Biochemist: A lone phenylalanine sits in a loop at this site on a Rieske domain-containing protein from Flavobacteriaceae.

The target sequence is: MKKILLGILILILAGSCKKDDAIQAGCVSVLLPNYSFDTGNAINLNLPQYSGLQFSGNSLYVSGYSVMGFYLYNSGGSFVAFEASDPAHAPSSCSRMTLSGIELTCQCDDGNKYELLTGQQTAGATGHCLKAYRVEQNGSIIRVYN

The starting minibinder, 76 residues long, is: HSQLERELERRQARIDNAALRELQEIAEEYKRQATDPRSKQIVRYVEDLIRYGRKAPPHRRQRYIEVIIENIELLQ

Structure prediction before any mutation:
């Protein structure tokens, strides 16, 4: 208990960095098309295919929306959704990224990697970030839209 | 970027590294005490987040620290 409170105090003393700018800071995803979509009530945590998303650190690939589908990820405090197509180039047969842990890897042999927590590039050519989608939770329904 | 901005990044990195060390010690304590699969999963996830947070540049590291704390609180 004391160590958790000390950790929180350290963060407070570290200052007041704004939280909502992590994806926007110094990166771009302009090479991907901007398709409108809305999952509505389709992603329901009470359904077996989605129930694993209620656990911290779990993610799920969701097809049928966006450019090449998206990854929906439970960070433990919130859900985030990121486009599965590599933002560093136009969509192609190799550009749908694969997930290991919280790291997405492009299949085009370009060395591009990204992490799901912030959407920032962790390997390969710098300056790109995952294309984020809006996420709203209402009870067991996770709505992802653009 | 400016000389001031680089100095602030260095100070922030030292603070963040100290926070990660404290969070590592807390996570190790929970690891020794965890008996149920749910708590063990959260501890493993926290260990992964600490590892990634240590490698992250300063402007991403605070987000890792925030999420680590949120998950440790689930163990209470």
């Amino acid at each position: 208990m004391k160590k958790i409170l000390l950790g929180i105090l350290i963060l407070i003393l570290a200052g007041s960095c704004k939280k909502d700018d992590a994806i926007q800071a110094g990166c771009v995803s302009v090479l991907l098309p901007n398709y409108s979509f809305d999952t509505g009530n389709a992603i329901n945590l009470n359904l077996p295919q989605y129930s694993g998303l209620q656990f911290s650190g779990n993610s799920l690939y969701v097809s049928g929306y966006s450019v090449m589908g998206f990854y929906l990820y439970n960070s433990g405090g919130s859900f985030v959704a990121f486009e599965a197509s590599d933002p560093a180039h136009a969509p192609s047969s190799c550009s749908r990224m694969t997930l290991s842990g919280i790291e997405l890897t492009c299949q085009c042999d370009d060395g591009n990697k990204y992490e799901l927590l912030t959407g920032q590039q962790t390997a390969g050519a710098t300056g790109h970030c995952l294309k984020a989608y809006r996420v709203e939770q209402n009870g067991s329904i996770i709505r992802v839209y653009n | 970027h400016s000389q001031l901005e680089r100095e602030l990044e260095r100070r922030q990195a030292r603070i963040d590294n100290a926070a990660l060390r404290e969070l590592q010690e807390i996570a190790e304590e929970y690891k020794r005490q965890a008996t149920d699969p749910r708590s063990k999963q959260i501890v493993r996830y926290v260990e992964d987040l600490i590892r990634y947070g240590r490698k992250a540049p300063p402007h991403r590291r605070q987000r890792y620290i925030e999420v680590i704390i949120e998950n440790i609180e689930l163990l209470q």

How do they meet?

Structural biologist: The binder's second helix faces target Phe55, Ser56 and Tyr73, and its third runs past target Glu115, Leu117 and Ser75. All structures and binding changes here are computed predictions, unconfirmed by measurement.

Biochemist: The first design combines R38Y and V67I. For binding, is it an upgrade or a downgrade?

Structural biologist: A predicted upgrade, so it becomes the current lead. In helix 2, binder Tyr38 rests against target Phe55 as arginine did, and pairing aromatic rings may help. In helix 3, Ile67 keeps target Leu117 but loses Ser75. The binder also shifts, and neither substitution can be credited alone.

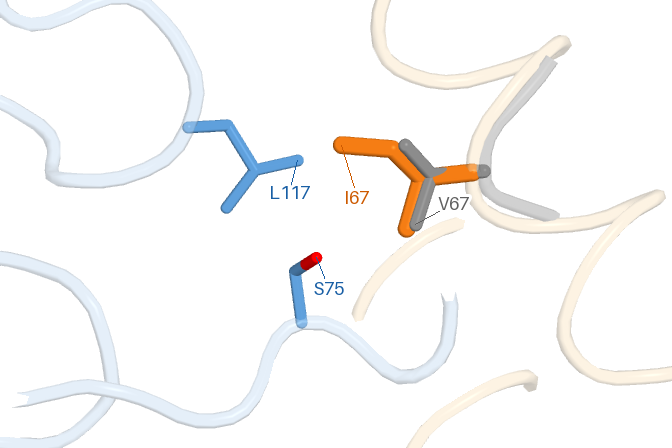
V67I beside target Ser75 and Leu117, with the old side chain gray, the new one orange and target residues blue. The close-ups each come from a single predicted structure, whose polar contacts are dashed; only those that persist from model to model count as bonds in the text.

Biochemist: Do E9R, H59R and R60L give better affinity than the current lead has?

Structural biologist: No, about equal predicted affinity, so the lead stays. Binder position 9 has no steady partner either way. Arg59 trades contact with target Ile23 for a hydrogen bond to Gln120, while Leu60 gives up the salt bridge to target Glu115 and lies against Thr118 and Gln120. Gains and losses may cancel.

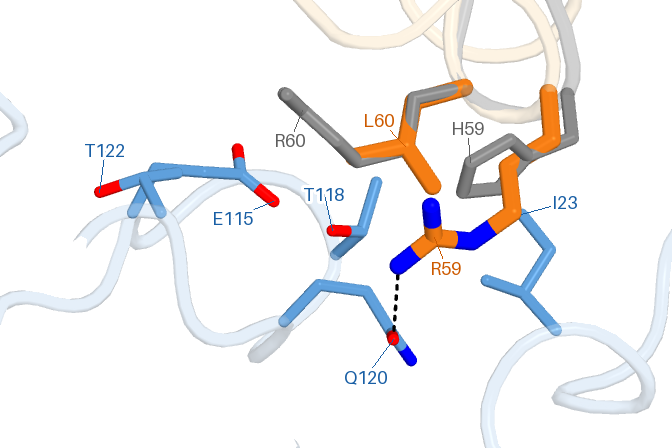
R60L and H59R with target Ile23, Glu115, Thr118 and Gln120.

Biochemist: Does L74Q gain or lose affinity?

Structural biologist: It loses predicted affinity. Binder Leu74, near the end of helix 3, leans on target Gly76, whereas glutamine hydrogen-bonds to that backbone. The new bond may not repay the cost of taking an amide out of water.

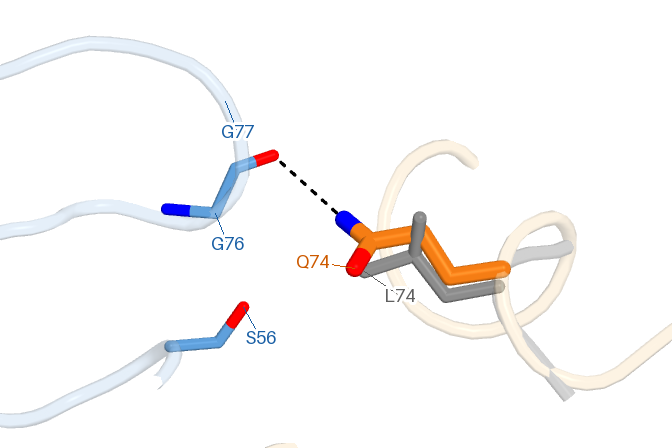
L74Q with target Ser56, Gly76 and Gly77.

Biochemist: Is Q62Y with N71Y an upgrade or a downgrade?

Structural biologist: A large predicted downgrade, with no reliable placement of the binder. Its Gln62 had no steady contact, but Asn71 hydrogen-bonded to target Ser56 and the Ser75 backbone. A bulky ring probably fits poorly between those loops, though the substitutions aren't separated.

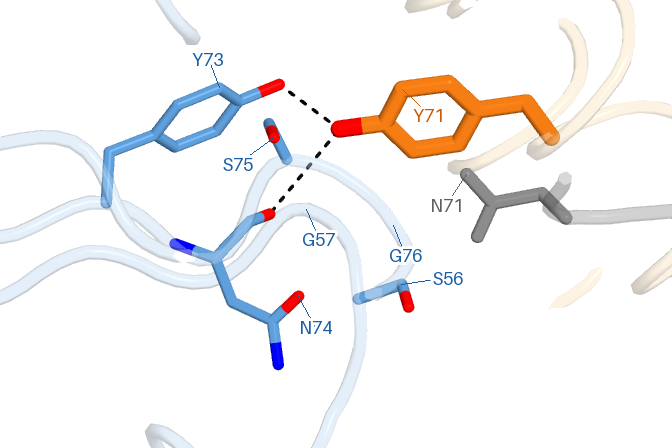
N71Y with target Ser56, Ser75 and Gly76.

Biochemist: Do Q62I and Y64K improve affinity?

Structural biologist: No, modelled affinity is far poorer, and the binding arrangement is uncertain. Unlike Gln62, binder Tyr64 was well engaged, covering target Ile102, Glu115 and Leu117 and hydrogen-bonding to the glutamate. Lysine offers a complementary charge, but probably cannot replace that broad ring.

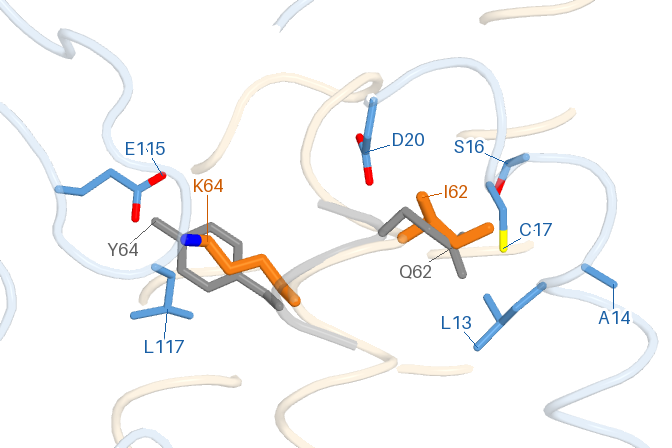
Y64K and Q62I laid onto the earlier design's pose, with target residues including Glu115 and Leu117.

Biochemist: Does a design with Y38F, I42E and R60F gain or lose affinity?

Structural biologist: It is predicted to lose affinity. Binder Phe38 still meets target Phe55, and position 42 still grazes target Ser56. Phe60 keeps target Gln120 but cannot form the Glu115 salt bridge, and binder Gln41 loses its bond to the target's Ser56 backbone. The R60L design lost that bridge without net cost, so it may not be the whole explanation.

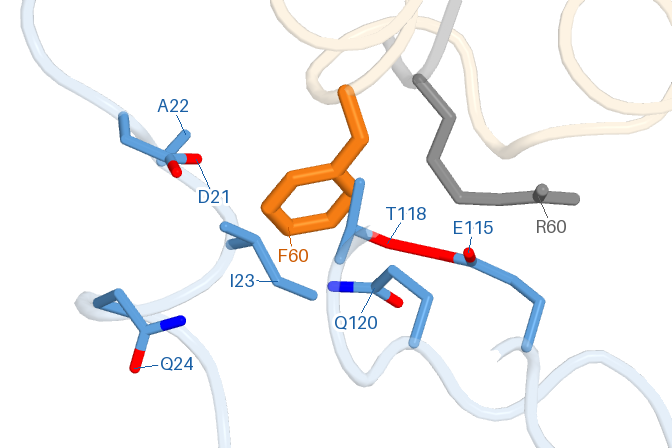
R60F with target Glu115, Thr118 and Gln120.

Biochemist: What about Y38F, Y64S and E70R: upgrade or downgrade?

Structural biologist: A computed downgrade. Binder Ser64 retains only target Leu117, Phe38 leaves target Phe55, and Arg70 merely brushes the target's glycine loop, much as glutamate did. As the binder shifts, its Tyr52 gains contacts, including a hydrogen bond to target Glu103, but its Arg60 loses the salt bridge. Lost aromatic contact plausibly outweighs the gains.

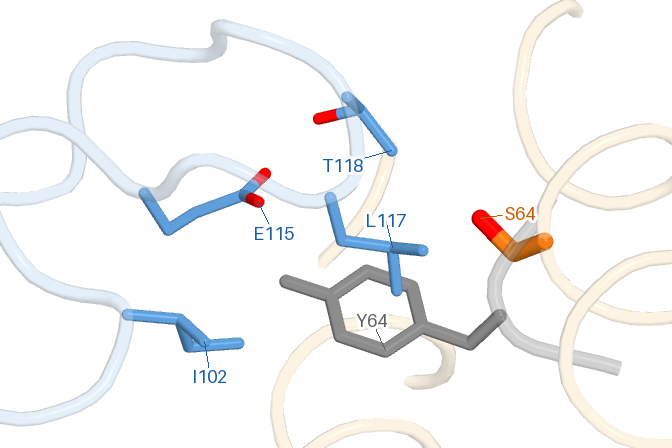
Y64S with target Ile102, Glu115, Leu117 and Thr118.

Biochemist: Does L74F give better affinity?

Structural biologist: No, poorer predicted affinity. Binder Phe74 touches target Gly76 just as leucine did, although the binder moves. The contacts don't explain the loss.

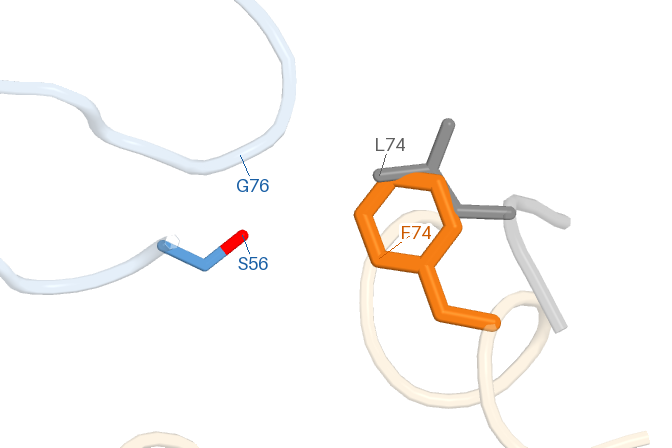
L74F with target Ser56 and Gly76.

Biochemist: Does Q41N gain or lose against the current lead?

Structural biologist: It gains predicted affinity and is carried forward. In helix 2, binder Asn41 keeps the contact with target Phe55 and the bond to the Ser56 backbone, while dropping a bond to Asn58. Binder Arg60 also settles against target Glu115. An amide shorter by one carbon may let the helices seat better.

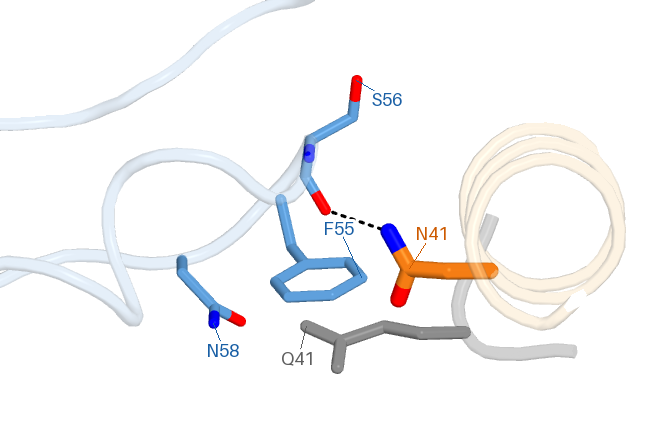
Q41N with target Phe55, Ser56 and Asn58.

Biochemist: Is N41L with R60N an upgrade or a downgrade?

Structural biologist: A predicted downgrade. Binder Leu41, whose side chain cannot hydrogen-bond, lets go of target Phe55 and Ser56. Asn60 bonds to target Thr118 but forfeits Glu115 and Gln120. Other contacts rearrange as the binder moves, and either substitution could be responsible.

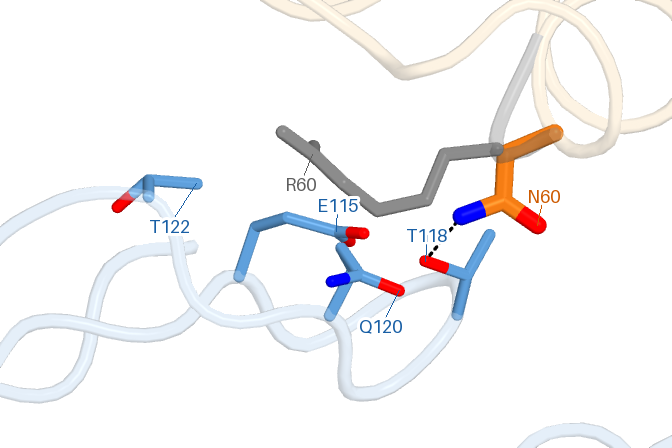
R60N with target Glu115, Thr118, Gln120 and Thr122.

Biochemist: Does N41Y improve affinity?

Structural biologist: No, computed affinity is far poorer. Binder Tyr41 still bonds to the target's Ser56 backbone and adds a bond to Asn58, but leaves Phe55, while binder Leu74 loses target Gly76. I infer that compact fit matters more here than extra hydrogen bonding.

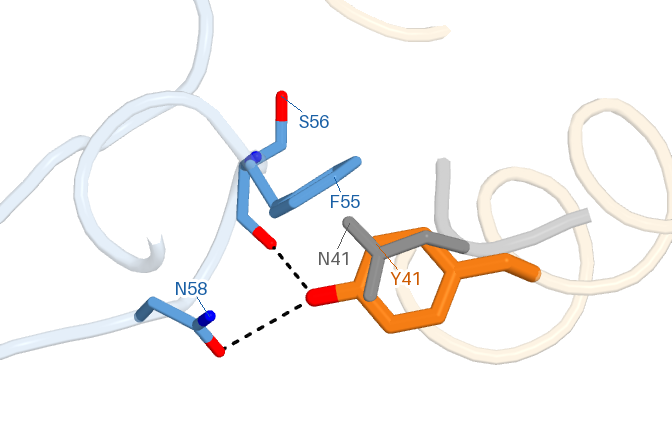
N41Y with target Phe55, Ser56 and Asn58.

Biochemist: Do Q33N and Y64N gain or lose affinity?

Structural biologist: They lose a great deal in the prediction. Binder position 33, in helix 1, stays off the interface. Asn64 keeps target Leu117 but no longer reaches Glu115, and binder Tyr45 slips off target Ser75. This again suggests that position 64 needs the ring's breadth.

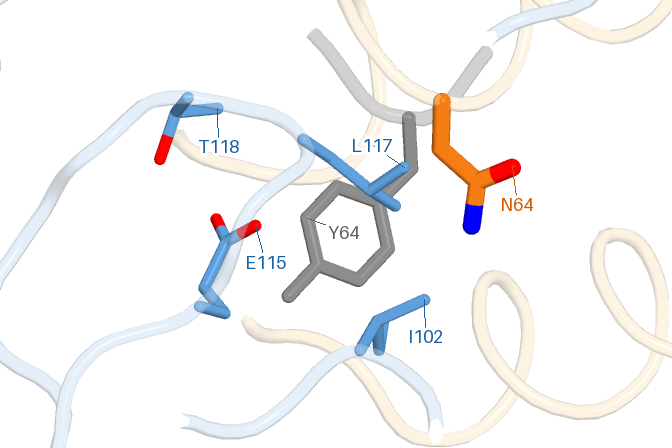
Y64N with target Ile102, Glu115, Leu117 and Thr118.

Biochemist: Is L49P an upgrade or a downgrade?

Structural biologist: A severe predicted downgrade, leaving no trustworthy model of the complex. Binder Leu49 touched target Leu117 from within helix 2. Proline lacks the backbone hydrogen that a helix needs, so it probably distorts this binding helix.

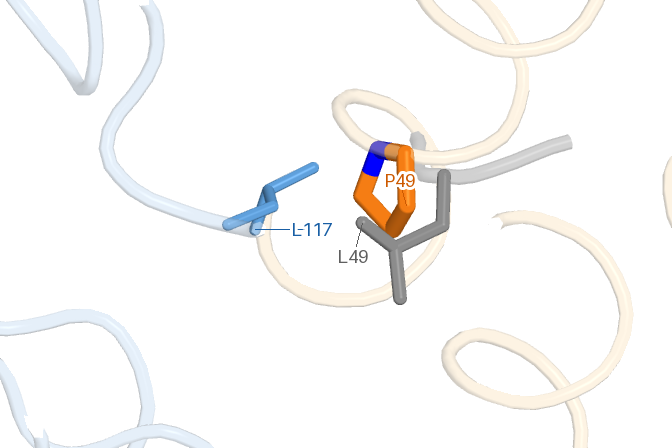
L49P with target Leu117.

Biochemist: Do E29P, R63Y and L74F give better affinity?

Structural biologist: No, much poorer expected affinity. Binder Tyr63 keeps target Thr118 and adds Leu117, and Phe74 stays on target Gly76, but binder Arg60 and Tyr64 no longer nestle against target Glu115. Pro29 has no steady target contact yet may disrupt helix 1. Since L74F was already unfavorable alone, I can't judge R63Y itself.

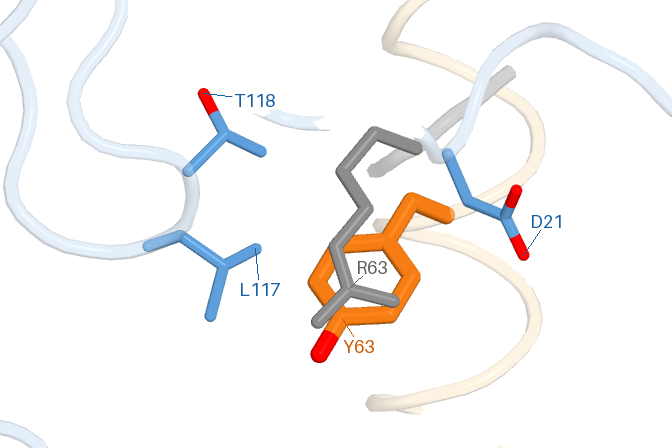
R63Y with target Asp21, Leu117 and Thr118.

Biochemist: Does combining I26V, I42Q and Y45L gain or lose affinity?

Structural biologist: Predicted affinity falls sharply, and the binder cannot be placed with confidence. Its Ile26 had no steady partner and Ile42 only skimmed target Ser56, but Tyr45 lay across target Ser56, Gly57 and Ser75 and hydrogen-bonded to Tyr73. Leucine has neither the flat face nor the hydroxyl, making it my main suspect, though the other substitutions could disturb the fold.

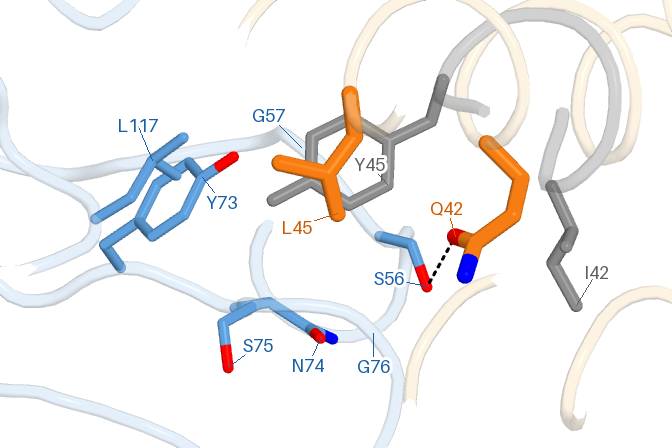
Y45L and I42Q with target Ser56, Gly57, Tyr73 and Ser75.

Biochemist: And L23Y, N41Q and Y45D: upgrade or downgrade?

Structural biologist: A large modelled downgrade, again without a dependable arrangement. Binder Leu23 was off the interface, and N41Q undoes an earlier gain. Asp45 puts a short, charged group where a ring covered small target residues, which probably contributes but isn't isolated.

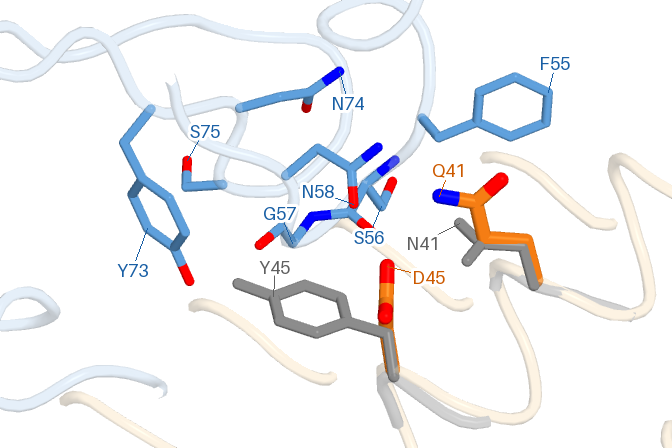
Y45D and N41Q laid onto the earlier design's pose, with target Phe55, Ser56, Tyr73 and Ser75.

Biochemist: Does E73D improve on the current lead's affinity?

Structural biologist: No, predicted affinity is about equal, so it isn't kept. Binder Glu73, in helix 3, had no steady contact, and aspartate only grazes target Leu5. Keeping the charge at a peripheral position plausibly changes little.

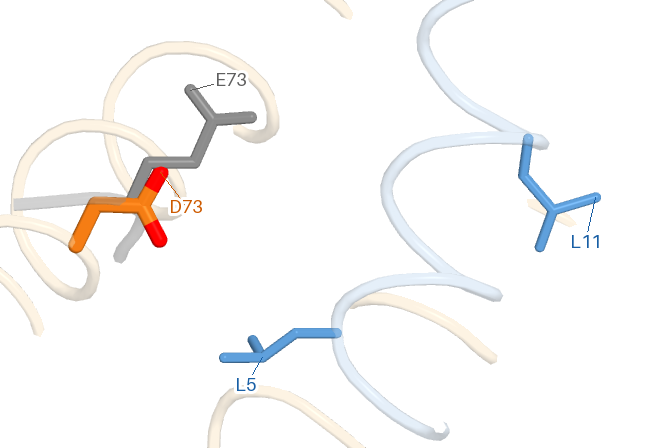
E73D with target Leu5 and Leu11.

Biochemist: Do Y52R, G53A and I67V gain or lose affinity?

Structural biologist: They gain predicted affinity, and this design becomes the current lead. Binder Arg52 lies against target Ile102 as tyrosine did, and Val67 regains target Ser75 while keeping Leu117. Ala53 has no steady target contact but may stabilize helix 2 better than glycine. Binder Tyr64 recovers target Ile102, while binder Leu49 leaves target Leu117. The credit can't be divided.

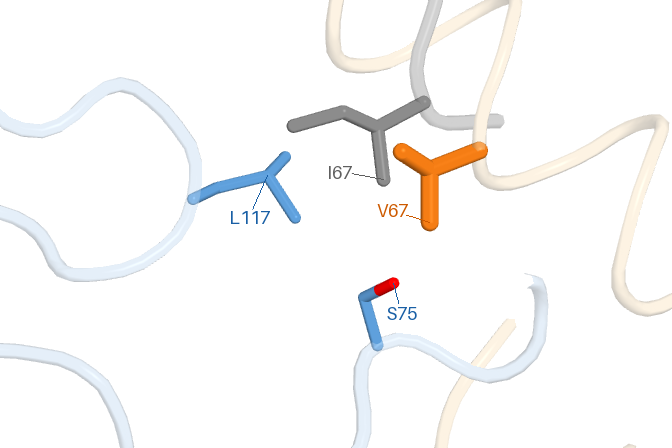
I67V with target Ser75 and Leu117.

Biochemist: Which design is best overall?

Structural biologist: That one, which has a confidently modelled interface and is predicted to bind far better than the start. It carries R38Y, Q41N, Y52R and G53A, with position 67 back to valine.

Its sequence is: HSQLERELERRQARIDNAALRELQEIAEEYKRQATDPYSKNIVRYVEDLIRRARKAPPHRRQRYIEVIIENIELLQ

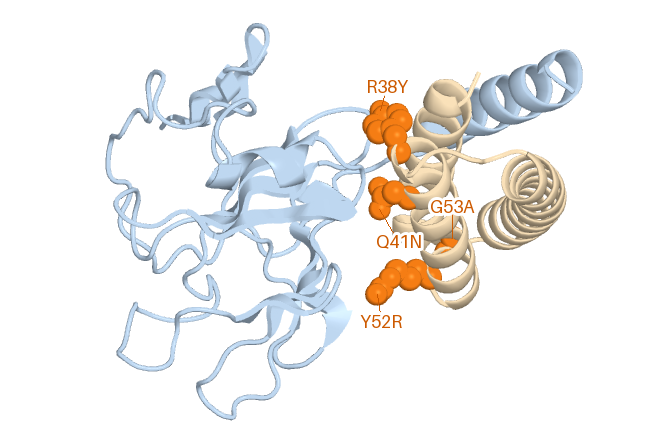
The whole final complex, with the target pale blue, the binder pale orange and side chains that differ from the start as orange spheres.

Biochemist: So what does this target want from a binder?

Structural biologist: The predictions favor aromatic rings for covering its surface and short amides for bonding to its loop backbones. On binder helix 2, that means Tyr38 against target Phe55, Asn41 at the target's Ser56 backbone, and Tyr45 spanning the small loop residues to reach target Tyr73. On helix 3, it means Tyr64 over target Ile102, Glu115 and Leu117, and Asn71 between target Ser56 and Ser75. Aliphatic Val67 and Leu74 support these, and Arg60 pairs with target Glu115, though that charge seems more negotiable.

The preferences for Asn41 and Leu74 rest on single substitutions, while the others are inferred from combinations. The predictions argue against replacing binder Tyr45 or Tyr64 with nonaromatic residues, putting bulky rings at 41, 71 or 74, making 74 polar, or placing proline within the helices.